Scientist: A phenylalanine is the only aromatic residue at this site on the bacterial ribosomal protein bL21. The target sequence is MAYAIIKTGGRQFRVAEGDTIDVDLVDIDPGKTATFADVLMFADGKDVTHGNPLISGAKVTAEVLEQRKDKKVIAFKYKRRKGYHRTVGHRRKLTRVKIKNISVGAKKAAPKKTDE

The starting antibody Fv is VH: EVQLQESGPSLVKPSQTLSLTCSVTGDSSRIYRWSWIRKFPGNKLEYMGYINVFGKIYYHPSLKSRISITRDTSKNQYYLQLNSVTTEDTATYYCASLNLGVWGAGTTVTVSS VL: DIVLTQSPATLSVTPGDSVSLSCRASQSVSNYLHWYQQKSHESPRLLIKYATTLMSGIPSRFSGSGSGTDFTLSINSVETEDFGMYFCQQDDSNPFTFGGGTKLEIK

Colleague: That residue is Phe42, on a strand, with Val104, Asp44 and Asp47 also in the site. Numbering runs sequentially along each chain; H: and L: mark the antibody's heavy and light chains, and target residues have no prefix. Every complex here is modelled, so binding outcomes are predictions rather than measurements.

Scientist: What does H:Y32L + H:Y50L + L:Y32F do?

Colleague: Predicted affinity falls. In the starting design, H:Tyr32 in CDR-H1 lies against Ala2, Phe42, Asp44 and Val104 and hydrogen-bonds to the Ile102 backbone. H:Tyr50 only grazes Asp47, and L:Tyr32 rests on Gly45. Leucine lacks both ring and hydroxyl, but the variant has no reliable pose, so blame is hard to assign.

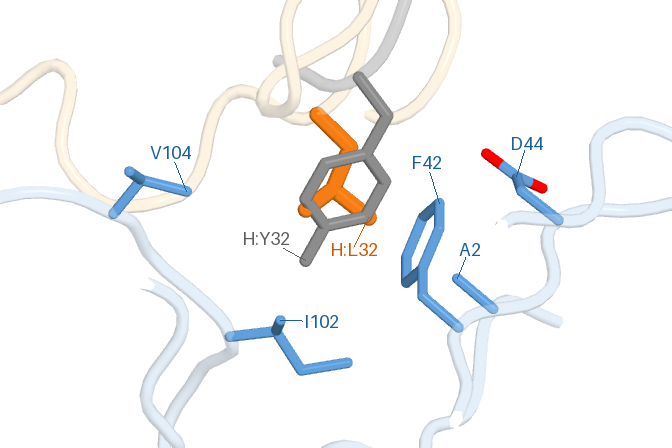
H:Y32L with Ala2, Phe42, Asp44, Ile102 and Val104, showing the old side chain in gray, the new in orange and the target in blue. The close-ups each come from a single predicted structure, whose polar contacts are dashed; the description keeps to bonds found in a majority of the models.

Scientist: And H:Y32F + H:K56D + L:Y32S?

Colleague: This is a poorer predicted binder, with an uncertain pose. Phenylalanine cannot make the hydrogen bond to Ile102, and serine removes the ring beside Gly45. H:Lys56 in CDR-H2 forms a salt bridge with Asp47, which an aspartate might instead repel.

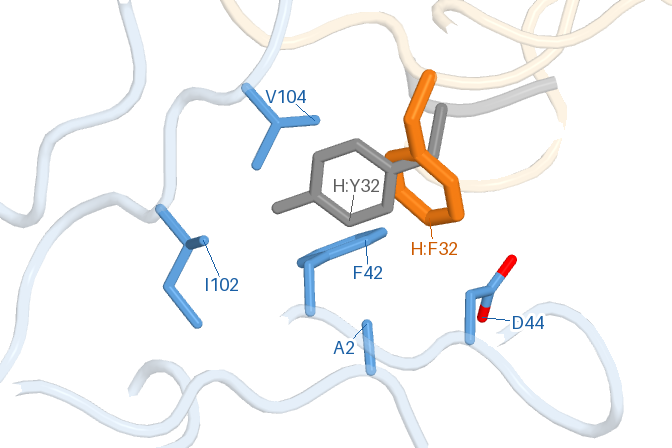
H:Y32F beside Ala2, Phe42, Asp44, Ile102 and Val104.

Scientist: How about H:Y50R + H:V53T + H:F54M?

Colleague: A predicted loss, and the model cannot place it confidently. These changes all lie in CDR-H2, where H:Val53 touches Val104 and Gly105, and H:Phe54 nestles against Phe42, Thr49, Ile55 and Val104. Polar threonine and flexible methionine may suit that greasy surface less, though the arginine could also matter.

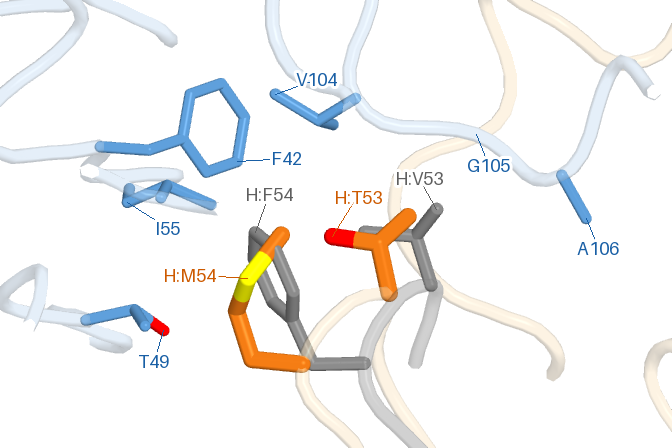
H:F54M and H:V53T with Phe42, Thr49, Ile55, Val104 and Gly105.

Scientist: What happens with L:D92E?

Colleague: It is predicted to be harmful. L:Asp92 in CDR-L3 pairs with Lys46. Glutamate keeps the charge, so its extra length may be the problem, but there is no dependable pose to confirm that.

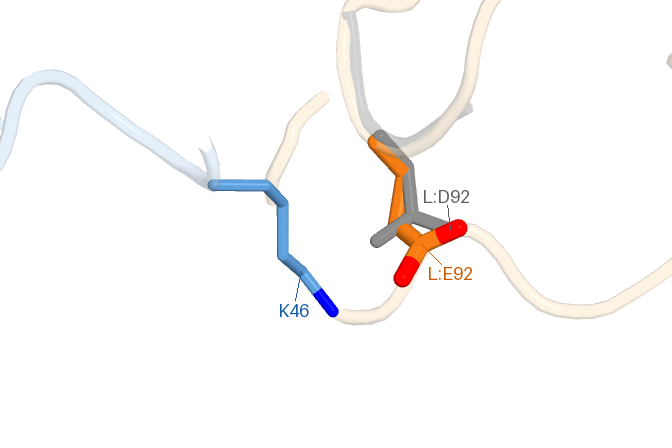
L:D92E near Lys46, with the variant laid onto the earlier pose.

Scientist: And H:F54L?

Colleague: Predicted affinity is lower, and the pose is unresolved. Leucine is still hydrophobic, which suggests that the surface around Phe42 and Ile55 prefers a broad aromatic ring.

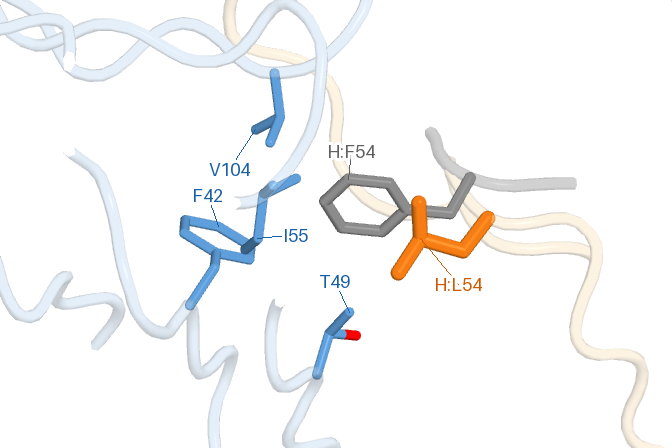
H:F54L with Phe42, Thr49, Ile55 and Val104.

Scientist: What about L:Y32R?

Colleague: A predicted gain, making this the current lead. The CDR-L1 arginine keeps the contact with Gly45 and also reaches Asp44, forming a salt bridge that plausibly explains the benefit. The pose shifts: L:Ser93 gains a hydrogen bond to Lys46, while H:Arg30 loses its salt bridge to Glu17 and L:Tyr50 its hydrogen bond to the Met1 backbone.

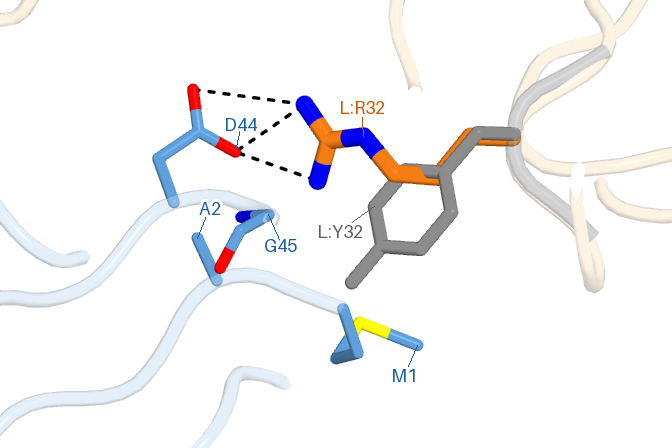
L:Y32R with Met1, Ala2, Asp44 and Gly45, the old binder laid onto the new pose.

Scientist: How does H:Y32E + H:R33L + H:F54W fare?

Colleague: Predicted affinity falls sharply, and no convincing pose emerges. In the current lead, H:Arg33 bridges both Asp44 and Asp47. Leucine removes that positive charge while glutamate adds a negative one next door, probably a poor match for two aspartates. The tryptophan's part cannot be separated here.

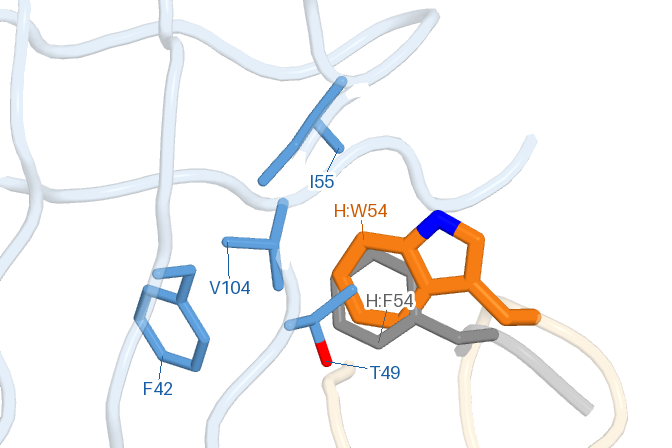
H:F54W with Phe42, Thr49, Ile55 and Val104, the variant laid onto the earlier pose.

Scientist: And H:F54W alone?

Colleague: It is predicted to be harmless, with affinity about level. Tryptophan covers the same residues as phenylalanine, so a larger ring evidently fits. The H:Arg30 bridge to Glu17 returns and hydrogen bonds to Asp44 and Ala2 appear, without net benefit. The current lead keeps phenylalanine.

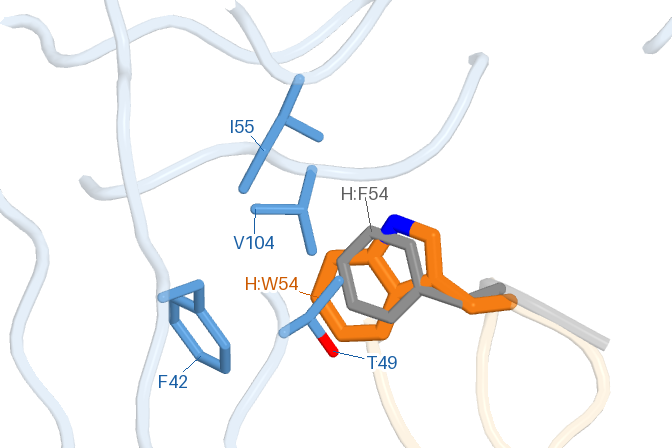
H:F54W against Phe42, Thr49, Ile55 and Val104.

Scientist: What of H:Y32W + H:R33L + L:S93D?

Colleague: A large predicted loss, with no trustworthy pose. The charge facing Asp44 and Asp47 is removed again, and tryptophan may not reproduce tyrosine's fit and hydrogen bond to Ile102. An aspartate replacing L:Ser93 could in principle pair with Lys46, but its own effect is unknown.

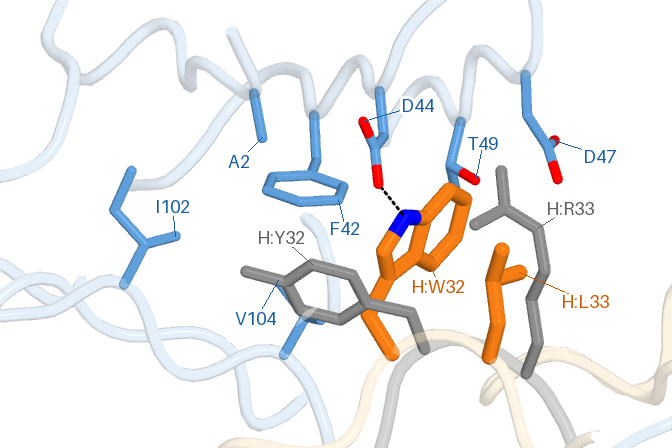
H:Y32W and H:R33L with Phe42, Asp44, Asp47, Ile102 and Val104.

Scientist: And H:S28P + H:N52Y?

Colleague: Predicted affinity rises, and both changes join the current lead. H:Asn52 hydrogen-bonds to Asp47, whereas the tyrosine lies against that residue and bonds to its backbone. H:Ser28 merely brushes Lys107, and proline makes no lasting contact. The added packing may help, or proline may stiffen CDR-H1.

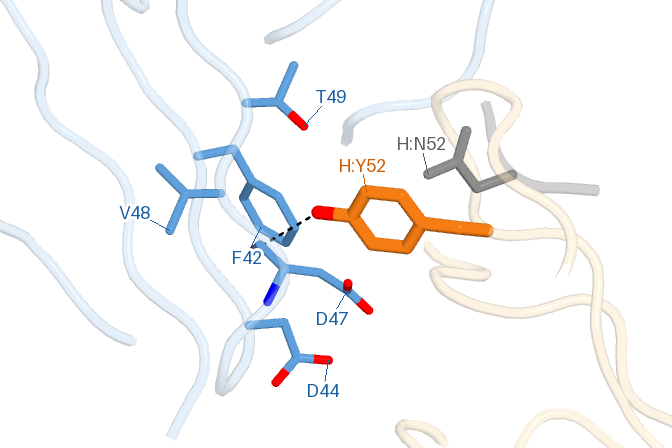
H:N52Y with Phe42, Asp44, Asp47, Val48 and Thr49.

Scientist: What does H:R33K + L:N31D + L:D91S do?

Colleague: It is a better predicted binder and becomes the current lead. Lysine keeps arginine's salt bridges to both aspartates and its hydrogen bond to the Asp44 backbone. Neither new light-chain residue touches the target steadily. H:Ser29 now meets Ser103, H:Tyr32 gains packing on Asp44, and H:Tyr52 bonds to Thr49, while L:Arg32 loses its hold on Asp44 and Gly45. The heavy chain may sit more snugly, but no single change can take the credit.

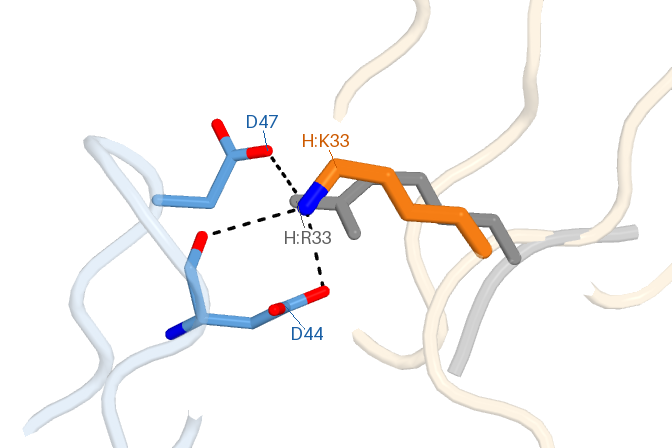
H:R33K with Asp44 and Asp47.

Scientist: How about H:Y32N + H:K33R + L:Y50F?

Colleague: Predicted affinity is much lower, and the binding arrangement is unclear. Asparagine is probably too small to span Ala2, Phe42 and Val104. Phenylalanine also drops the hydroxyl of L:Tyr50, which in the current lead again bonds to the Met1 backbone. Arginine preserves the charge at H:33.

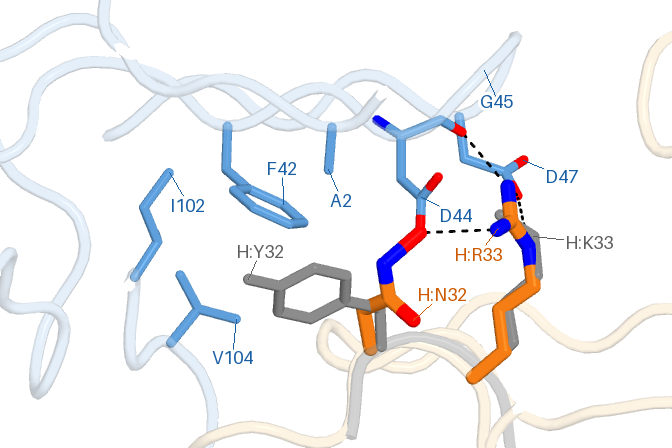
H:Y32N and H:K33R with Phe42, Asp44, Asp47, Ile102 and Val104.

Scientist: And H:Y32K + L:D92Q?

Colleague: This pair is predicted to be very harmful and yields no settled pose. L:Asp92 now only skims Lys46, so the likelier cause is replacing the tyrosine ring with a charged chain among largely hydrophobic neighbours.

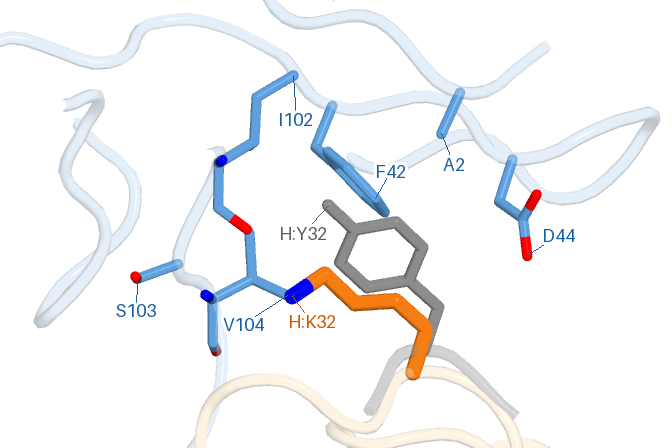
H:Y32K with Ala2, Phe42, Asp44, Ile102 and Val104, the variant laid onto the earlier pose.

Scientist: What about H:P28G + H:Y32F + L:D92E?

Colleague: A far poorer predicted binder. Phenylalanine retains the packing but loses the hydrogen bond to Ile102, hinting that the hydroxyl matters. Glycine may also loosen the loop, as H:Ser29 no longer rests on Ser103. The glutamate, like the aspartate, scarcely reaches Lys46.

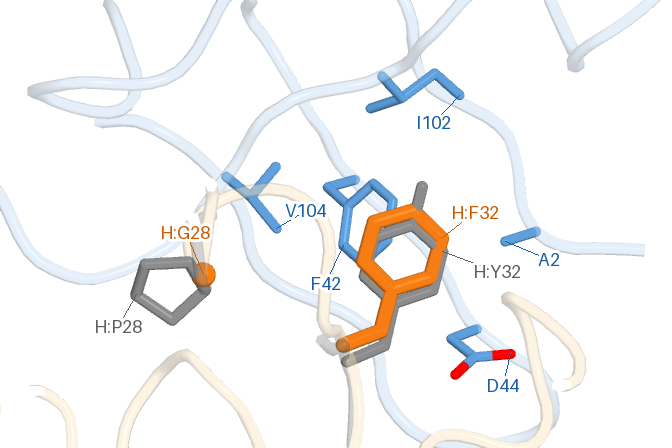
H:Y32F and H:P28G with Ala2, Phe42, Asp44, Ile102 and Val104.

Scientist: And H:V53A?

Colleague: Predicted affinity falls steeply. Alanine still touches Val104, but the pose shifts and H:Tyr32 loses its packing on Asp44. Valine's branched bulk may brace the interface, though the contacts only partly explain so large an effect.

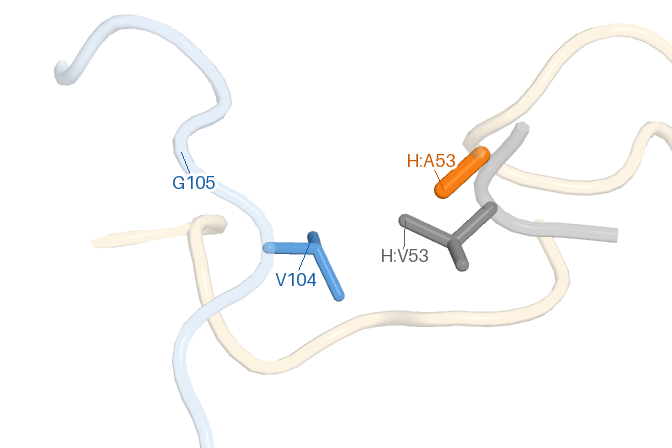
H:V53A beside Val104 and Gly105.

Scientist: What happens with H:K33R + H:Y52N?

Colleague: These reversions bring a large predicted loss. Arginine makes the same contacts as lysine, but asparagine hardly touches Asp47, giving up tyrosine's packing and its hydrogen bonds to Thr49 and the Asp47 backbone. The pose shifts too. That points toward H:52, although the change is not isolated.

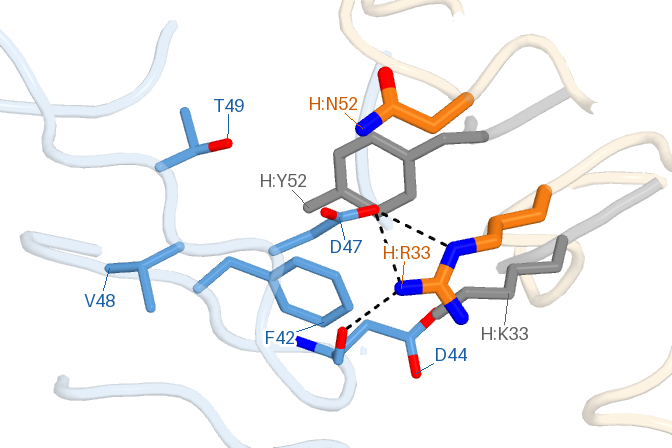
H:K33R and H:Y52N with Phe42, Asp44, Asp47, Val48 and Thr49.

Scientist: Which design comes out best overall?

Colleague: The one carrying H:S28P + H:R33K + H:N52Y + L:N31D + L:Y32R + L:D91S. Its predicted affinity is much higher than the start's, and its modelled interface is moderately confident. Its sequence is VH: EVQLQESGPSLVKPSQTLSLTCSVTGDPSRIYKWSWIRKFPGNKLEYMGYIYVFGKIYYHPSLKSRISITRDTSKNQYYLQLNSVTTEDTATYYCASLNLGVWGAGTTVTVSS VL: DIVLTQSPATLSVTPGDSVSLSCRASQSVSDRLHWYQQKSHESPRLLIKYATTLMSGIPSRFSGSGSGTDFTLSINSVETEDFGMYFCQQSDSNPFTFGGGTKLEIK

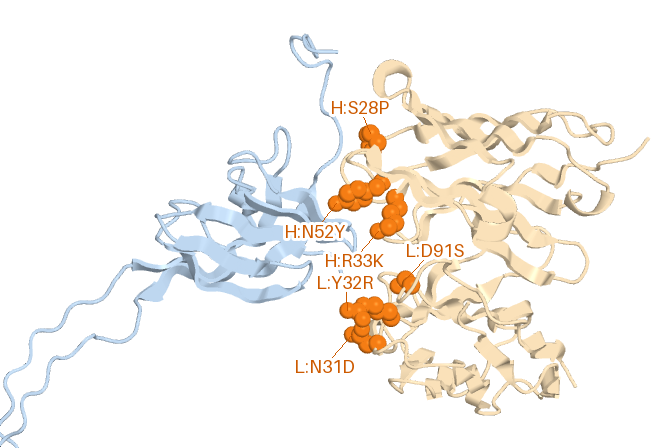
The final complex, with the target in pale blue, the binder in pale orange and side chains that differ from the start as orange spheres.

Scientist: So what does this target want from a binder?

Colleague: The predictions favor aromatic rings around Phe42 and Val104: tyrosine at H:32, bonding to the Ile102 backbone, and phenylalanine or tryptophan at H:54, with valine at H:53. They favor positive side chains at H:33 and H:56 facing Asp44 and Asp47, and tyrosine at H:52 reaching Asp47 and Thr49. At the edges, H:Arg30 and L:Lys49 pair with Glu17, and L:Tyr50 holds Met1. Arginine at L:32 helps when introduced, though its contacts do not persist.

They argue against shrinking H:53, putting leucine at H:54, or lengthening L:Asp92 while it pairs with Lys46. Replacing H:Tyr32 or removing positive charge opposite the aspartates also looks unfavorable, though that evidence comes only from combined changes.